Side-chain changes in an antibody Fv against an ABM domain-containing protein

The surface covered by this antibody Fv combined a helical stretch of the target, an ABM domain-containing protein, with a neighbouring strand and loop. Hydrophobic side chains lay there among charged and polar ones.

Target sequence: MFTRIVKMQFRQEELESFLSNFEEVKEKIRNFPGCRFLELYRDKNNETIFFTYSRWEDEADLEKYRNSPLFKKVWSQTKPMFSKRAEAWSVDTLLCLQ

Starting Fv: VH: QVQLQESGPGLVKPSETLSLTCTVSGFHMSFFFYHWVRQAPGKGLEWLGVIFYKGDTSYNTPFTSRLTISVDTSKNQFSLKLSSVTAADTAVYYCARGLKKSLSHWGQGTLVTVSS VL: EIVLTQSPDFQSVTPKEKVTITCRASQSVDDNLHWYQQKPDQSPKLLIKHAKILQSGIPSRFSGSGSGTDFTLTINSLEAEDAATYYCQQGYTDLVTFGQGTKLEIK

In silico complex, binder last:
Amino acid sequence: MFTRIVKMQFRQEELESFLSNFEEVKEKIRNFPGCRFLELYRDKNNETIFFTYSRWEDEADLEKYRNSPLFKKVWSQTKPMFSKRAEAWSVDTLLCLQ
Amino acid sequence: QVQLQESGPGLVKPSETLSLTCTVSGFHMSFFFYHWVRQAPGKGLEWLGVIFYKGDTSYNTPFTSRLTISVDTSKNQFSLKLSSVTAADTAVYYCARGLKKSLSHWGQGTLVTVSS
Amino acid sequence: EIVLTQSPDFQSVTPKEKVTITCRASQSVDDNLHWYQQKPDQSPKLLIKHAKILQSGIPSRFSGSGSGTDFTLTINSLEAEDAATYYCQQGYTDLVTFGQGTKLEIK
């Protein structure tokens, strides 16, 4: 189990289009084999900055998702909306406090 | 192209409850904030309150005891109930949508008259 | 409550002139100040958000400036269609407030 974090920054005029696209695909992403958790964040101060936070069983599952027709469609629609290059991290959980 | 449209009775008797519905079309309700704003004849804009699509609300201070805003995302609707109305509540009522705290999309407005 | 005070309340203006409308907040709202235009018998329309960001479809003659407590809406070469009432609105707190409005008329 590991965490995938993606930071995206959009042009102001693309915000509603991005949210519409995400609404259409969010359940398909969440239910992709190996996906265990999905949240979408918007920065409290800069409404053009969004993050996805997802948890995956293993890296092979994320790689299958990233090579899937679903991901290719989602990314081809989303990437042109960015004002800055997206950033992504796959991270291990070193500590979890309840 | 999201569209908002207010609906409800145009005449309400004093002391009764004013009830309005805003229907959202052309877009999903998810992720947005939904506002009610009113404008008395010849006066400025008065913000009444807001509901997040998941149901969290904030109300303008003078209205906290009389105002209820609710949302039903399965119907693409959110609503206003204002109890114990008087002639001072006569106004054009607008519904609006915003991503955060700016109001980017507005309904056409509906006049509600409080009169016997 | 954050009170927004606009100036002037009313202005009669000649086409092609520069028009300046001010909005003063009773406390800092950072850049969470937005401008709306309302033509007679119409709904308000968002012109500028976050003090300076011109919205899609709004003519480039409109601009906004300021931060903190003092904000300005500028119409650089007024057109007849700009006759309307203009409102500022703060979104800094959970309690949204509007300014009292500034009415522009064409001479």

All structures and binding outcomes here were computed, with no measured affinities behind them. Binder residues are marked HC for the heavy chain or LC for the light chain, and unmarked residues belong to the target. Numbering runs sequentially along each chain.

In the starting model, CDR-H1 lay along the helical stretch. HC F27 touched E16 and S20, HC H28 rested on E23, and HC S30 hydrogen-bonded to E23. HC F31 covered L19, F22 and E23, while HC F32 met E16 and L19. In CDR-H3, HC R97 formed a salt bridge with E16, HC L99 sat against L15, R42 and E47, and HC K100 reached R42 and K44. LC K49 touched Q12 and paired with E47, which also met LC H50. Each step made one change to the template, meaning the best design so far, and was judged against it.

1. Grafting LC K52T onto the template left its predicted grip on the target about the same. Neither the long, positive lysine nor the short, neutral threonine made a lasting target contact from this CDR-L2 position, which probably explained the indifference. The template kept lysine.

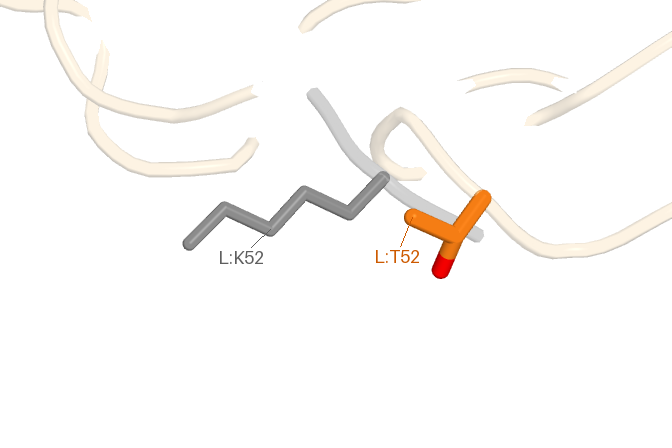
LC K52T, with the old side chain gray and the new one orange; target residues, blue in these close-ups, are too distant to appear here. Dashes in these pictures mark polar contacts in a single prediction; the text counts only contacts that most of the models share.

2. For the HC F32W variant, predicted binding deteriorated. Phenylalanine in CDR-H1 had rested against E16 and L19, whereas tryptophan met only E16. HC F27 also lost S20 and HC L99 lost its backbone hydrogen bond to R42, although LC H50 gained a hydrogen bond to E47. The larger ring may have disturbed the surrounding fit, and it was not kept.

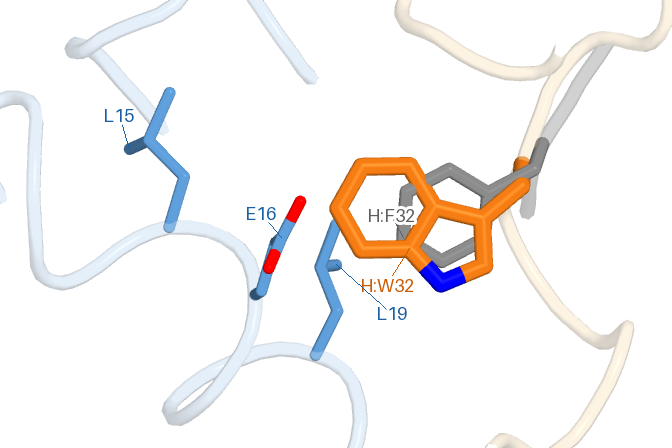
HC F32W beside target residues L15, E16 and L19.

3. When the binder took on HC L99N, its predicted engagement was severely impaired. Leucine had pressed against L15, R42 and E47, with its backbone hydrogen-bonded to R42. The asparagine variant could not be placed reliably, so its contacts were unknown. A short, polar amide was plausibly a poor partner for hydrophobic L15. Leucine stayed.

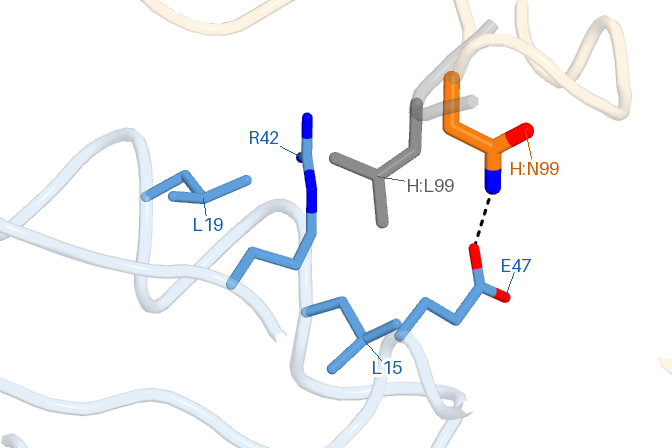
HC L99N with target residues L15, L19, R42 and E47.

4. Introducing HC H28W brought an improvement in predicted binding. Histidine at this CDR-H1 position had touched only E23, while tryptophan spanned S20 and E23, about a helical turn apart. The broader ring may have helped by covering more of the helix, even though HC L99 stopped leaning on R42. This variant became the template.

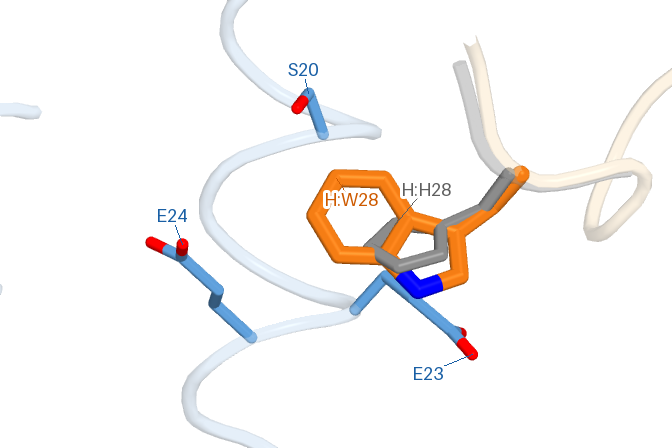
HC H28W near target residues S20, E23 and E24.

5. With HC L99Y, modelled binding weakened sharply. In the template, leucine touched L15 and held the backbone hydrogen bond to R42. Tyrosine yielded no trustworthy bound arrangement to compare. Its long, rigid ring may not have fitted a space suited to a branched aliphatic side chain, and the change was dropped.

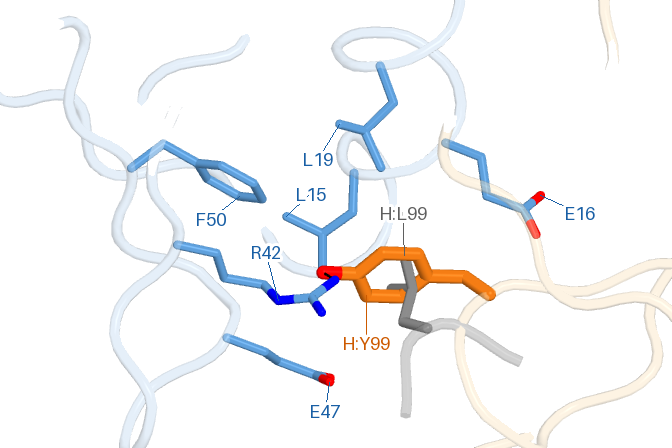
HC L99Y among target residues L15, E16, L19, R42, E47 and F50.

6. Grafting HC F32K onto the template greatly loosened its predicted grip. Phenylalanine had lain against E16, but the model could not settle on a placement for the lysine variant. Although lysine can pair with glutamate, E16 already had a partner in HC R97, and losing the flat ring probably cost more than another charge could offer. The template was unchanged.

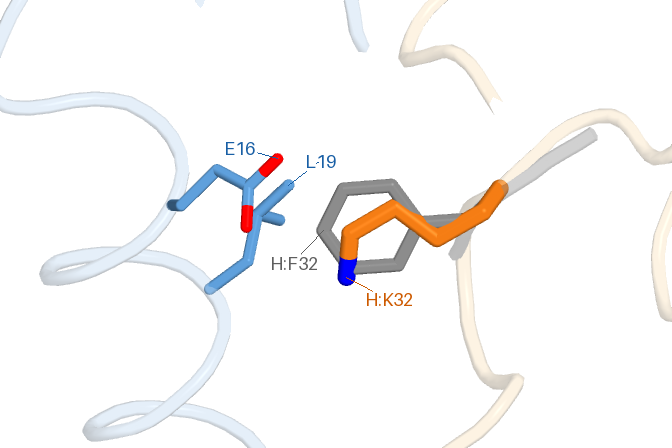
HC F32K beside target residues E16 and L19.

7. For the HC F32Y variant, predicted binding improved. Tyrosine rested on E16 as phenylalanine had, and HC F27 lost its contact with S20, so the contacts did not explain the gain. One possibility was that tyrosine preserved the ring's fit while its hydroxyl suited the polar surroundings. The change joined HC W28 in the template.

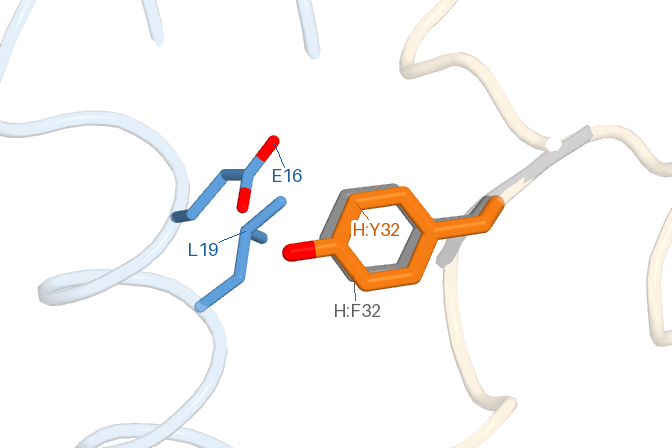
HC F32Y beside target residues E16 and L19.

8. When the binder took on HC W28H, its predicted engagement was largely preserved. This reversed the change of step 4, now with HC Y32 present. Here both rings touched only E23, which might explain why tryptophan showed no clear advantage. The value of a side chain can depend on its neighbours. The template retained tryptophan.

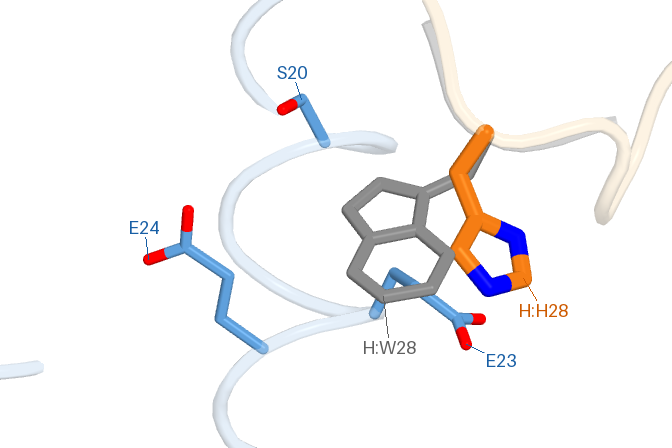
HC W28H near target residues S20, E23 and E24.

9. Introducing HC K101Y gave an improvement in computed binding. Neither residue made a persistent target contact from this CDR-H3 position, but others shifted. HC Y32 gained L19, while HC K100 lost its hydrogen bond to the K44 backbone and lay near that residue's like charge. These mixed shifts left the cause uncertain, though an indirect effect on loop shape was plausible. The change was carried forward.

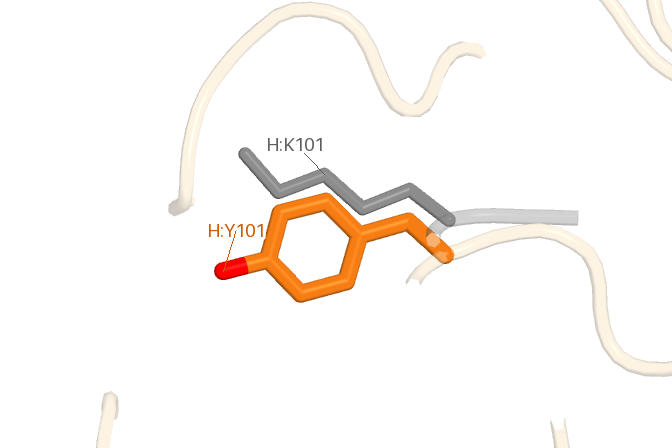
HC K101Y, with no target residue near enough to be shown.

10. With HC R97K, predicted binding held steady. Arginine and lysine each formed a salt bridge from CDR-H3 to E16. This suggested that a positive charge within reach of the glutamate mattered more than which group carried it. Arginine remained in the template.

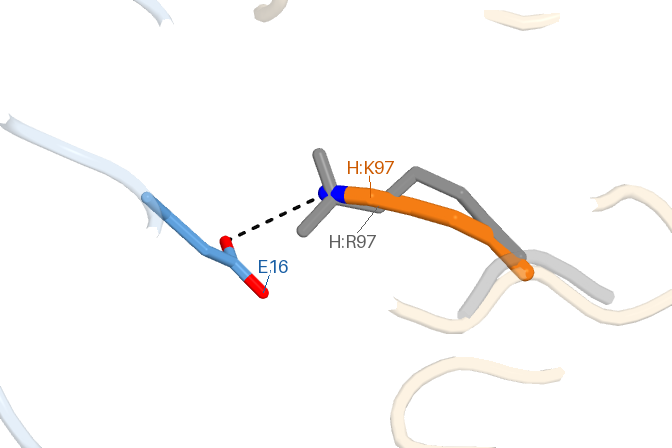
HC R97K with target residue E16.

11. Grafting LC Q55E onto the template left its modelled grip essentially unchanged. The change added a negative charge to CDR-L2 with little difference in shape. Neither glutamine nor glutamate engaged the target consistently, so the charge probably had little to act on. Glutamine was kept.

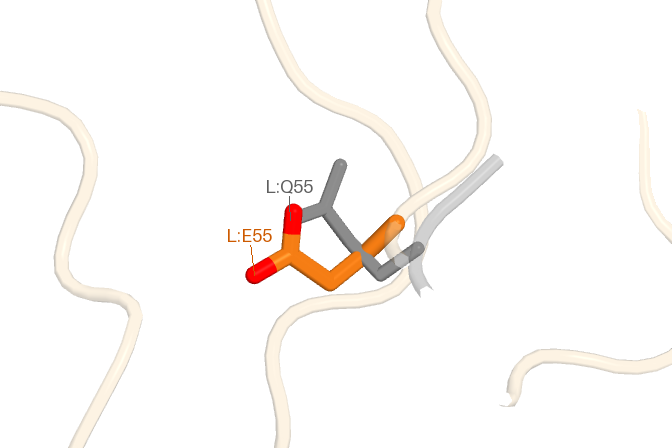
LC Q55E, with no target residue close enough to appear.

12. For the HC L99H variant, predicted binding deteriorated badly. Histidine kept the L15 contact and the backbone hydrogen bond to R42, and also touched E47. HC F31 gained a backbone hydrogen bond to R42 as well, but HC Y32 lost E16, and both LC K49 and LC I53 lost Q12. The polar ring may have matched L15 poorly and unsettled the wider interface. Leucine stayed.

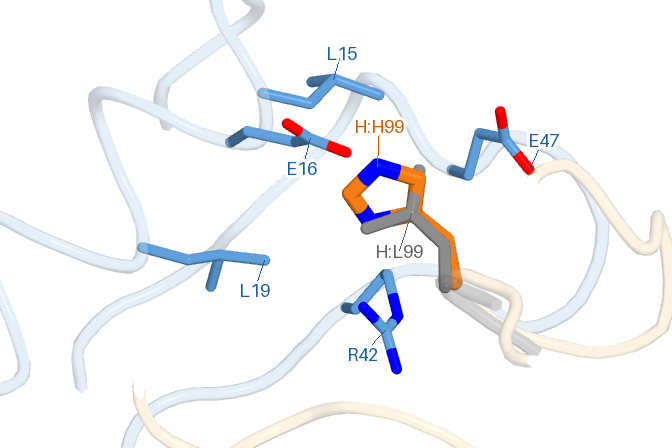
HC L99H among target residues L15, E16, L19, R42 and E47.

13. When the binder took on HC W28K, its engagement was predicted to be about the same. Tryptophan in this template covered S20 and E23. Lysine lay against E23 alone, without a salt bridge, and HC S30 lost its packing against E23. This part of the interface appeared to tolerate such losses. The template kept tryptophan.

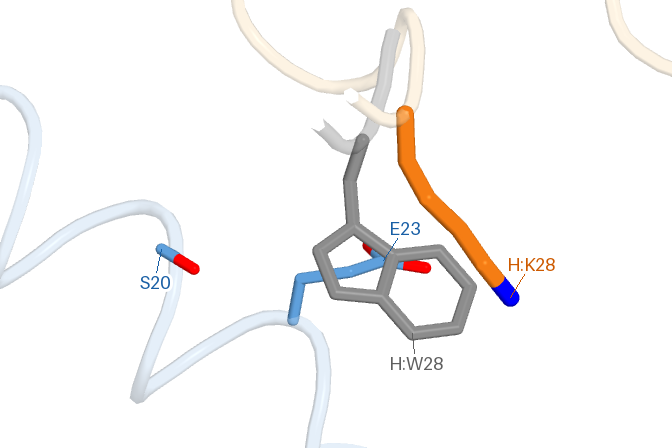
HC W28K near target residues S20 and E23.

14. Introducing HC L99Q produced a steep decline in predicted binding. Glutamine retained the L15 contact and the backbone hydrogen bond to R42, and added a further hydrogen bond to R42, while HC S30 stopped resting on E23. Burying an amide means stripping water from it, a cost the new bond may not have repaid. The change was discarded.

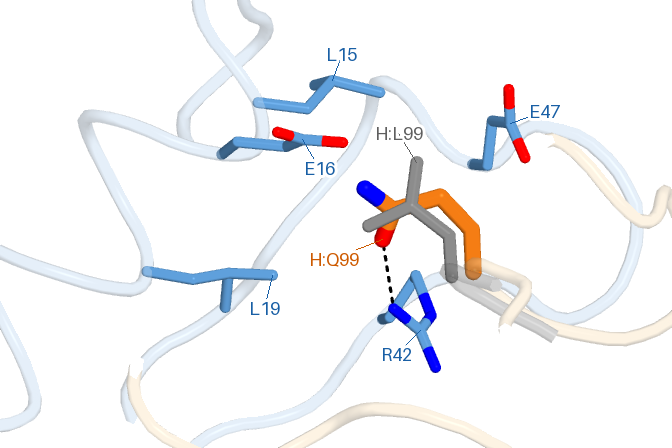
HC L99Q among target residues L15, E16, L19, R42 and E47.

15. With HC Y32W, computed binding weakened greatly. Both rings touched E16 and L19, and HC K100 was no longer close to the like charge of K44, so the contacts offered no explanation. As in step 2, tryptophan may simply have been too bulky to sit comfortably. Tyrosine was retained.

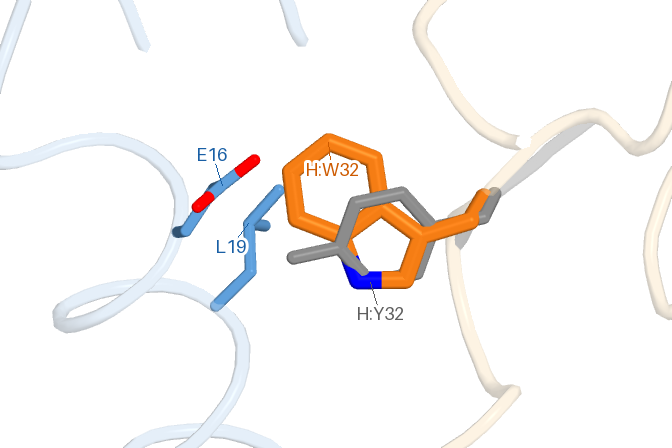
HC Y32W beside target residues E16 and L19.

16. Grafting HC Y32H onto the template loosened its predicted grip. Histidine stayed against E16 and hydrogen-bonded to it, and HC F27 regained S20, but tyrosine's contact with L19 was lost. The smaller, more polar ring probably offered less useful packing surface against the helix. The template kept tyrosine.

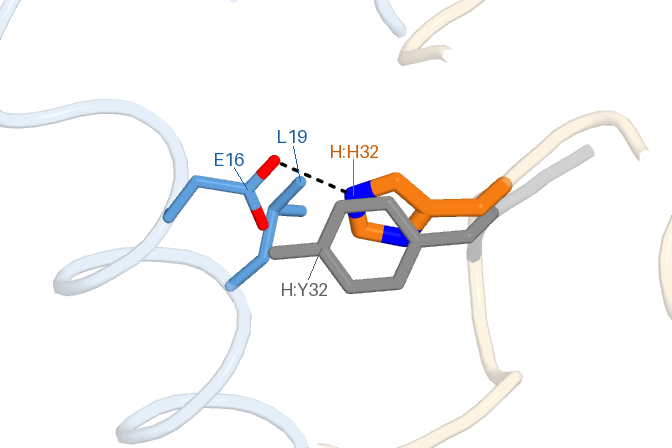
HC Y32H beside target residues E16 and L19.

The best design carried HC H28W, HC F32Y and HC K101Y, and was predicted to bind far better than the starting Fv, with a confidently modelled interface.

Final Fv: VH: QVQLQESGPGLVKPSETLSLTCTVSGFWMSFYFYHWVRQAPGKGLEWLGVIFYKGDTSYNTPFTSRLTISVDTSKNQFSLKLSSVTAADTAVYYCARGLKYSLSHWGQGTLVTVSS VL: EIVLTQSPDFQSVTPKEKVTITCRASQSVDDNLHWYQQKPDQSPKLLIKHAKILQSGIPSRFSGSGSGTDFTLTINSLEAEDAATYYCQQGYTDLVTFGQGTKLEIK

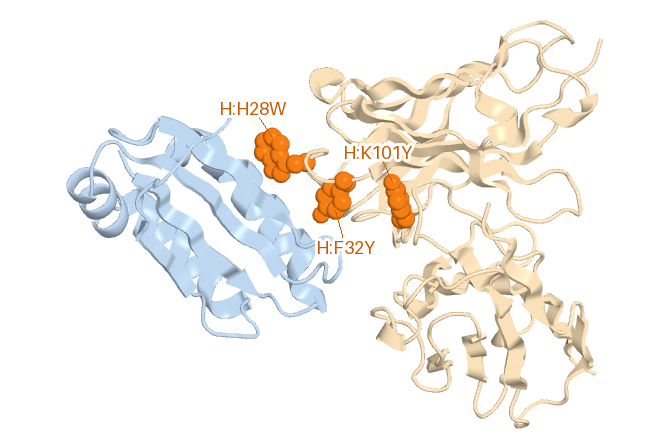
The whole final complex, with the target pale blue, the binder pale orange and the side chains that differ from the start as orange spheres.

For this target, the predictions favored leucine at HC 99, set against L15 with its backbone bonded to R42. At HC 32 they favored a six-membered aromatic ring over E16 and L19, with tyrosine ahead of phenylalanine. Either arginine or lysine served at HC 97 opposite E16. Tyrosine was preferred to lysine at HC 101, apparently indirectly. HC 28 was more permissive: tryptophan helped initially, but histidine and lysine roughly matched it in later templates.

The modelled interface also included HC F31 on L19, F22, E23 and L40, HC S30 on E23, and LC K49, LC H50 and LC I53 around Q12 and E47. These positions were never varied, so their preferences remained unknown. The changes at LC 52 and LC 55 made little predicted difference.

The predictions argued against polar or aromatic replacements at HC 99, and against tryptophan, lysine or histidine at HC 32. At both positions, they appeared to favor a well-fitting nonpolar surface over an extra hydrogen bond.